The target is an acetyltransferase, a ribosomal protein N-acetylase from Pseudonocardiaceae.

Target sequence: MEPVEINAGTYYLRSLRADELLDDRPRLLAAFADPVHRRFVPHYVVSTVEAATAYVEGRAREWIRDERCSWAVAEPTTGELLGEVGLKRLDLDAGTAEAAVWVHPAERGRGIAATALAAALRFGFGALGLRHVDYRHDAANHPSEAVARKCGFTLVDAAGSEQRWRLASDGDA

Starting minibinder sequence: MTLAEEFREKYRDRIERLPGLTMSFDELMESFEFLYADQLEEATTLEEYKALLIRFVEVNGVDMDVEEFRR

The two are predicted to dock like this:
């Protein structure tokens, strides 16, 4: 599908970019160099400009292939990347996805994650017709637990090192 | 079976046994395949896949024993 921009109230959700007008790569590199970020988002090694470019291009490819909807969480006045939110492991036939969100280390404590994730979830349920969305995080990642509660997720599995949460669409009572 | 699936099946145990690896095999391969997607589309052999993984690990400073993996 083609990428969609979303008004997230105080923020907006746009495609990741790496161009002369708006370049997310410096903030991606700074985020992925942060020790806390590396601990809780260990799936990607983004330590070079080439890797950051491939990251931006890969996110665009995932949109087109219906694999993941990914957004930069952007400051409305500057366009600056404050974090990333996504609906990964997208399965439009089953009506399912997994939520993912991270906030740039310099922007933590502003309520960005919950606000951005809420907007992405409204898109997933409203525009994509998802039946439910899962959310997983390391059990030691207490900020992620707080985000899950704020967005209305229900805890479904807490055994082991990871917590798993689920949110069903409003109509699924 | 795709070349990617064949590579993962053949090399999982070998990579998981490498000393010093600080991420899981699945995490490593997910990052590699995501970031090197264009290069991997051109690869036609397991040996080409192996060479690309080694390059990815070296260029990105992944904690993996590349010399042991080359053997």
């Amino acid at each position: 599908m083609e990428p969609v921009e979303i008004n997230a109230g105080t923020y907006y959700l746009r495609s990741l970019r790496a161009d002369e007008l708006l370049d997310d790569r410096p903030r991606l590199l700074a985020a992925f160099a942060d020790p806390v970020h590396r601990r809780f988002v260990p799936h990607y090694v983004v330590s070079t400009v080439e890797a950051a470019t491939a990251y931006v291009e890969g996110r665009a490819r995932e949109w087109i292939r219906d694999e993941r909807c990914s957004w930069a969480v952007a400051e409305p006045t500057t366009g600056e990347l404050l974090g990333e939110v996504g609906l990964k492991r997208l399965d439009l036939d089953a009506g399912t996805a997994e939520a993912a969100v991270w906030v740039h280390p310099a922007e933590r404590g502003r309520g960005i994650a919950a606000t951005a994730l809420a907007a992405a979830l409204r898109f997933g349920f409203g525009a994509l017709g998802l039946r439910h969305v899962d959310y997983r995080h390391d059990a030691a990642n207490h900020p992620s637990e707080a985000v899950a509660r704020k967005c209305g997720f229900t805890l479904v599995d807490a055994a082991g090192s990871e917590q798993r949460w689920r949110l069903a669409s409003d109509g699924d009572a | 079976m795709t070349l990617a699936e064949e590579f993962r099946e053949k090399y999982r145990d070998r990579i998981e046994r490498l000393p010093g690896l600080t991420m899981s095999f699945d995490e490593l391969m997910e990052s590699f395949e995501f970031l090197y997607a264009d290069q991997l589309e051109e690869a036609t052999t397991l040996e080409e896949y192996k060479a690309l993984l080694i390059r990815f690990v070296e260029v990105n400073g992944v904690d993996m024993d590349v010399e042991e993996f080359r053997r």

All structures and effects on binding described here are computed, not measured.

## A37Y

Is the A37Y variant predicted to bind more strongly or more weakly than the starting design? More strongly. On binder helix 2, A37 only grazes target R61, whereas tyrosine packs against R61 and R65 and hydrogen-bonds to R65. That added reach seems to outweigh the loss of binder E41's salt bridge to R65. This variant becomes the running best.

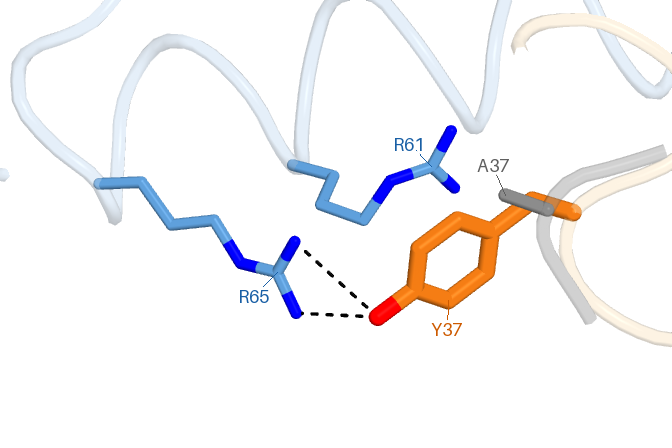
A37Y beside target R61 and R65, with the old side chain gray, the new one orange and target residues blue. These views use one predicted model apiece and draw its polar contacts as dashes; the description keeps to bonds found in a majority of the models.

## F34L

What is the predicted net effect of F34L on binding? A loss. On helix 2, F34 lies against target Y44, Y55, G58, R59 and E62. The smaller leucine gives up R59, E62 and a backbone hydrogen bond to R61, while binder S31 and V62 lose their hold on target V45. The site probably suits a broad aromatic ring, and F34 stays.

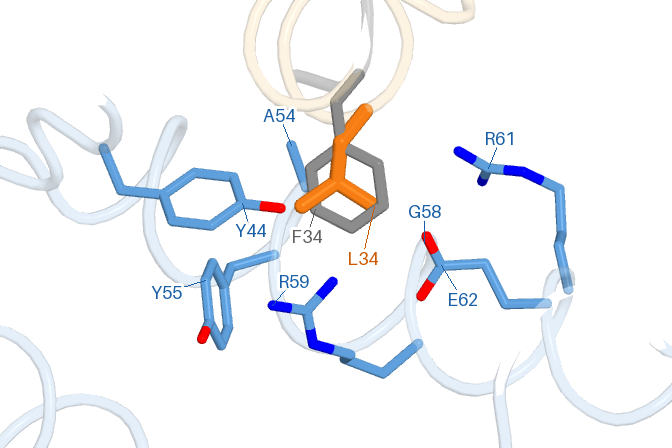
F34L among target Y44, Y55, G58, R59 and E62.

## D38L

Would D38L be expected to raise or lower binding? Lower it. Leucine removes the like-charge pairing between D38, on helix 2, and target E57, but scarcely touches E57 itself. The contacts do not explain the decline. D38 is kept.

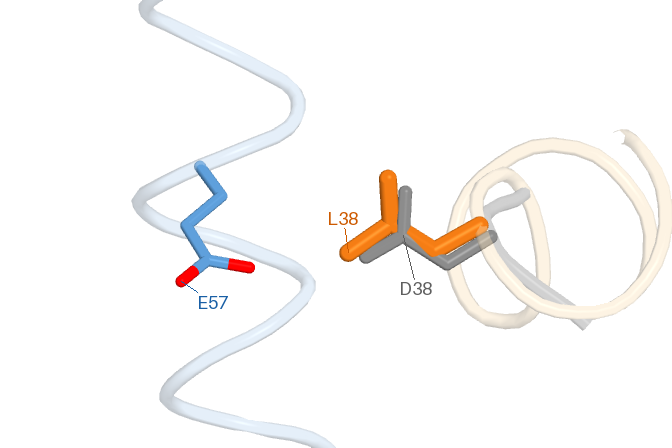
D38L near target E57.

## Y37A+R55K

Is Y37A+R55K a predicted downgrade from the running best? Yes. Alanine surrenders the packing on target R61 and R65 and the hydrogen bond to R65. Binder position 55, on helix 3, makes no lasting contact either way. Given the earlier A37Y result, the missing tyrosine is the likelier cause. Neither mutation is kept.

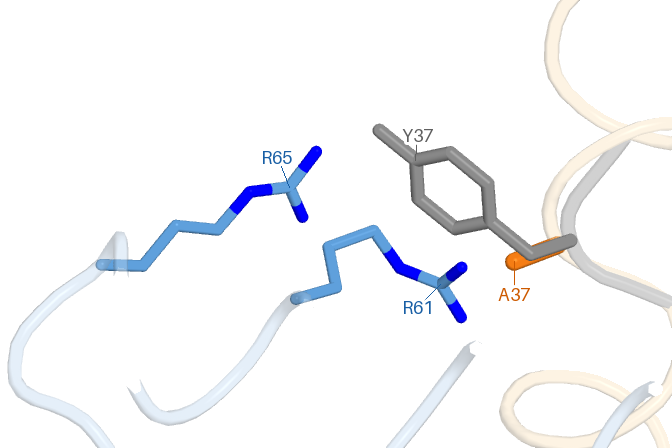
Y37A beside target R61 and R65.

## E27N

Should E27N go into an affinity-maturation round? Yes, it is predicted to boost binding. On helix 2, E27 packs against target H43, while asparagine contacts both P42 and H43. A shorter, neutral side chain may settle better against this loop, even though binder F34 loses its backbone hydrogen bond to target R61. N27 joins Y37 in the running best.

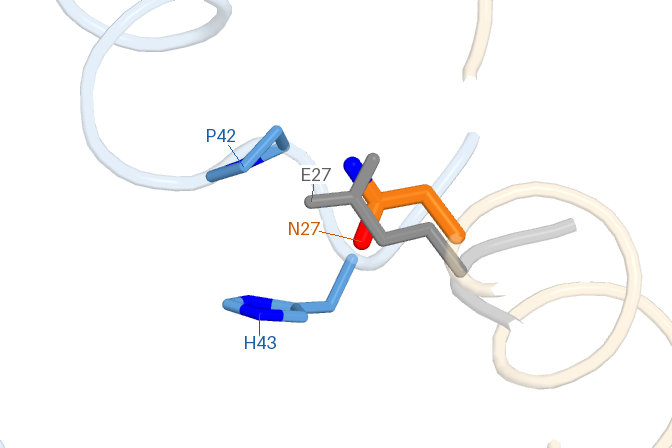
E27N against target P42 and H43.

## N60Y

Which word fits the N60Y variant's predicted binding, stronger or weaker? Weaker, by a wide margin. From helix 3, N60 hydrogen-bonds to target S47 and T48. Tyrosine trades these bonds for packing on V45 and A51, apparently a poor exchange beside a loop that offers hydroxyl partners. N60 stays.

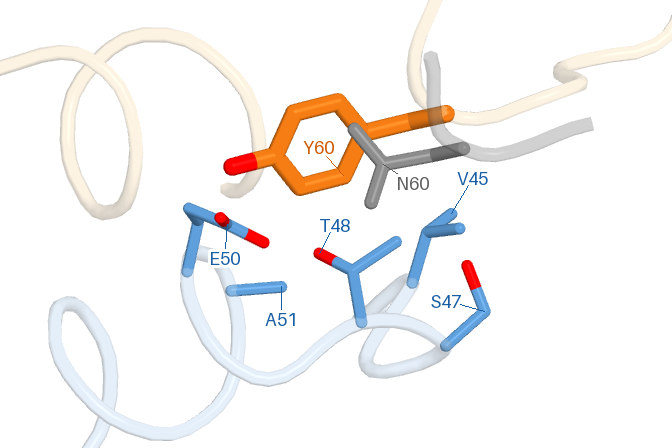
N60Y near target V45, S47, T48 and A51.

## L35E

What does L35E do to predicted binding overall? It causes a large loss. L35, on helix 2, rests on target A51, A54 and Y55, and with glutamate the binder has no reliable modelled placement. Burying a charge against this nonpolar patch is probably costly. The mutation is dropped.

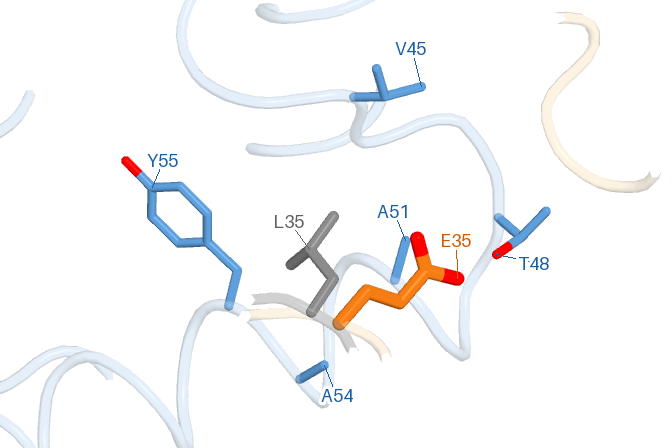
L35E with target A51, A54 and Y55.

## E30D+Y37P

Is E30D+Y37P expected to raise or lower binding? Lower it sharply. Both mutations fall on helix 2. The shorter D30 nearly loses the contact E30 makes with target H43. P37 still packs on target R61 but loses R65, and proline may also distort the helix. Their shares cannot be separated, and neither is kept.

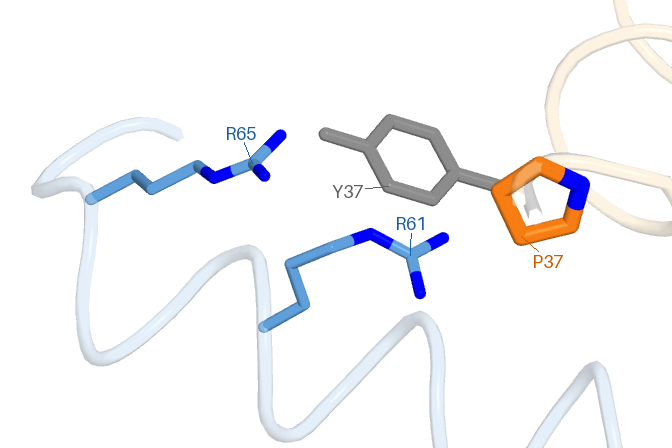
Y37P beside target R61 and R65.

## N27Q+F34E

Does N27Q+F34E count as a downgrade in predicted binding? Yes, a severe one, with no dependable bound arrangement. Glutamine lengthens the side chain facing target P42 and H43, while glutamate replaces the ring lying on target Y44 and Y55 with a charge. F34L makes the lost ring a plausible cause, but neither mutation is isolated. Both are dropped.

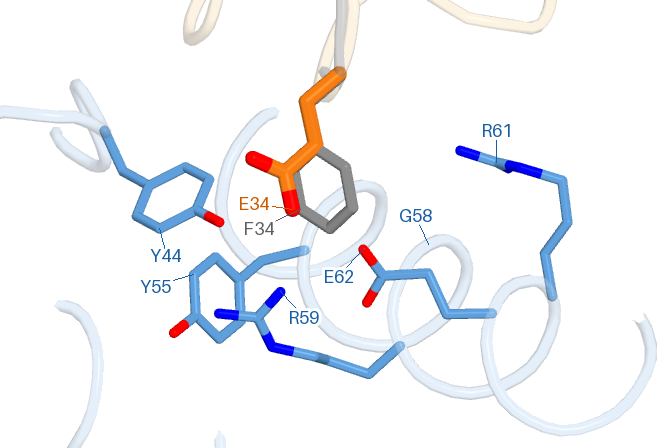
F34E near target Y44, Y55, R59 and E62, with the variant laid onto the earlier design's pose.

## F34Y+L35I

Does F34Y+L35I belong in an affinity-maturation round? Yes, it is predicted to strengthen binding. Y34 keeps the packing on target Y44, Y55, G58 and E62 and adds hydrogen bonds to E62 and to R59, including its backbone. I35 holds target A51 and Y55 but leaves A54.

Elsewhere, binder S31, F56 and N60 gain packing on target V45, while Y37 stops packing on target R65 but retains its hydrogen bond. The new hydroxyl is a plausible contributor, though the credit belongs to the pair. Both enter the running best.

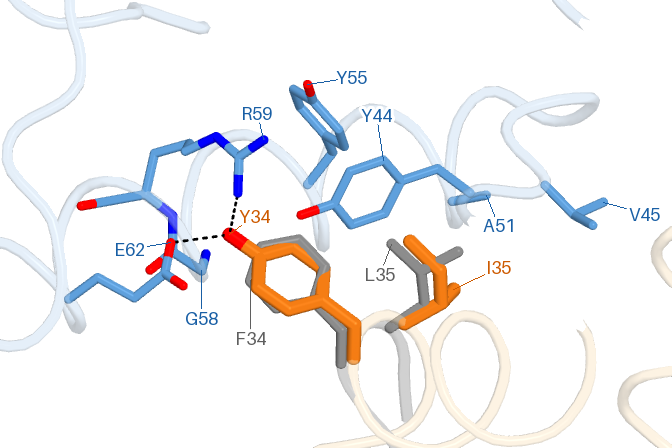
F34Y+L35I against target Y44, A51, Y55, R59 and E62.

## T22P+Y37A

Is predicted binding stronger or weaker with T22P+Y37A? Much weaker. A37 again loses the hydrogen bond to target R65 and most contact with R61. Position 22, in a binder loop, has no persistent target contact before or after, though proline could reshape that loop and add to the cost. Neither mutation is kept.

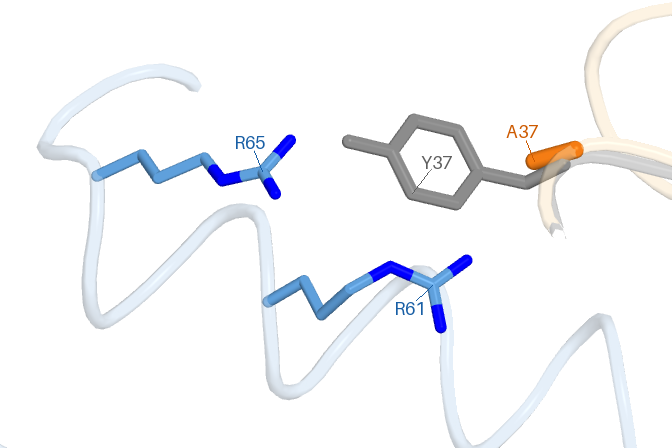
Y37A near target R61 and R65.

## S31F

What net change in binding is predicted for S31F? A large loss, leaving no convincing bound structure. On helix 2, S31 packs on target Y44 and V45, hydrogen-bonds to the V45 backbone and forms a backbone-to-backbone hydrogen bond with H43. Phenylalanine lacks the hydroxyl and probably crowds this close approach. S31 stays.

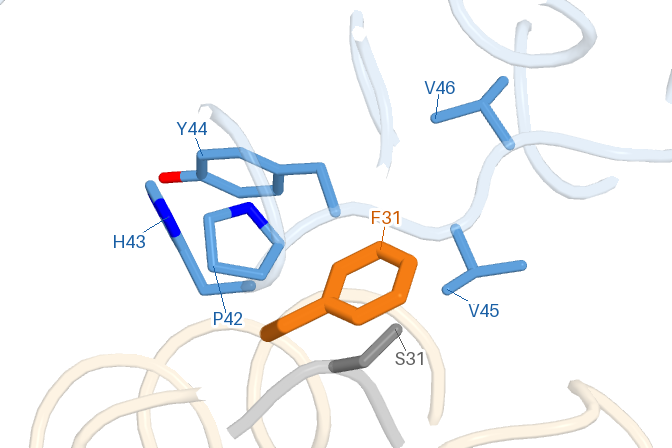
S31F against the target loop from P42 to V46.

## S31A

Would S31A be expected to raise binding or lower it? Lower it greatly, again without a reliable placement. Alanine is small enough to fit, so bulk cannot be the whole story at this position. The serine hydroxyl's bond to the target V45 backbone appears to matter. The mutation is dropped.

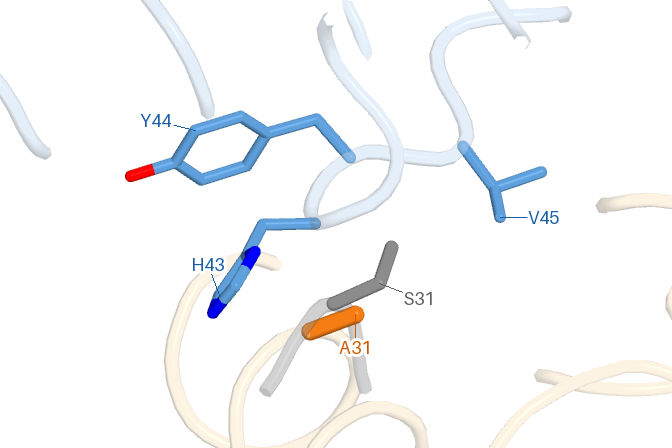
S31A beside target H43, Y44 and V45.

## S31L

Should S31L be considered a predicted downgrade? Yes, a steep one, and how the variant would sit on the target is uncertain. Leucine adds bulk beside target Y44 and V45 and cannot replace serine's side-chain hydrogen bond, likely sharing phenylalanine's drawbacks. S31 is retained.

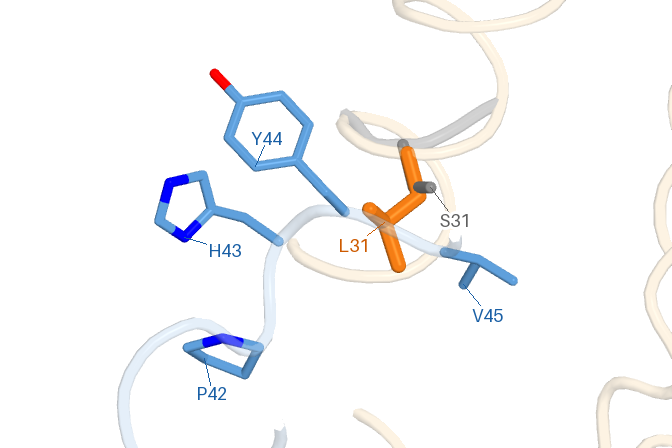
S31L near target P42, H43, Y44 and V45, with the variant laid onto the earlier design's pose.

## V59H

Should V59H go forward for affinity maturation? It is optional, since predicted binding is about unchanged. On helix 3, V59 merely brushes target T48, and histidine brushes T48 and E50, while binder N60 loses its packing on target V45. The position seems peripheral, and the running best keeps V59.

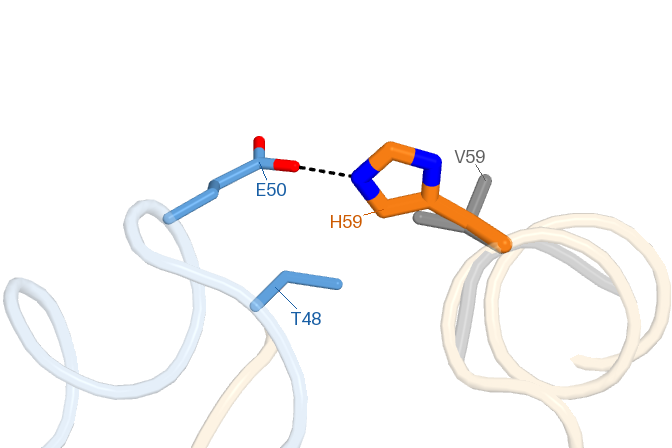
V59H near target T48 and E50.

## S31Q+Y34S

Is the S31Q+Y34S variant predicted to be a stronger or weaker binder? Far weaker, with no trustworthy bound arrangement. Glutamine is polar but probably too long to mimic S31 at target V45. S34 has a hydroxyl but no ring to cover target Y44 and Y55. Either could be responsible, and neither is kept.

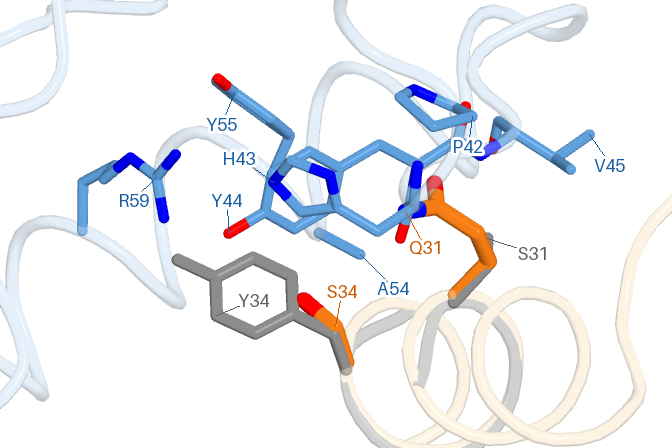
S31Q+Y34S near target H43, Y44, V45, Y55 and R59, with the variant laid onto the earlier design's pose.

## What the predictions favor

The best design overall carries E27N+F34Y+L35I+A37Y. It has a confidently modelled interface and is predicted to bind far better than the start.

Final sequence: MTLAEEFREKYRDRIERLPGLTMSFDNLMESFEYIYYDQLEEATTLEEYKALLIRFVEVNGVDMDVEEFRR

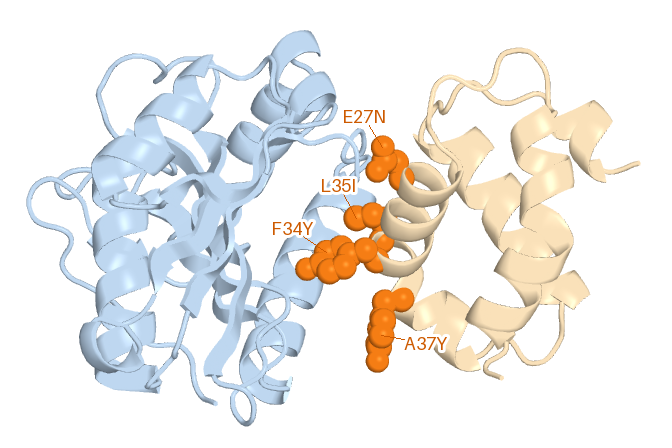
The final complex, with the target pale blue, the binder pale orange and side chains that differ from the start as orange spheres.

Binder helix 2 carries most of the interface. Facing the target's P42 to V45 loop, the predictions favor asparagine at binder position 27 and, emphatically, serine at 31, which combines small size with a hydroxyl. Along the target's helical surface, they favor an aromatic ring at 34 and a nonpolar side chain at 35, with tyrosine and isoleucine the best pair tried, plus tyrosine at 37 to reach target R61 and R65. From helix 3, N60 supplies hydrogen bonding to target S47, and it joins binder M23, F56 and V62 around target V45.

The predictions argue against replacing S31, shrinking the side chain at 34 or 37, putting a charge at 35, or swapping N60 for a bulky aromatic. They also disfavor leucine at 38, even though it removes an apparent charge repulsion.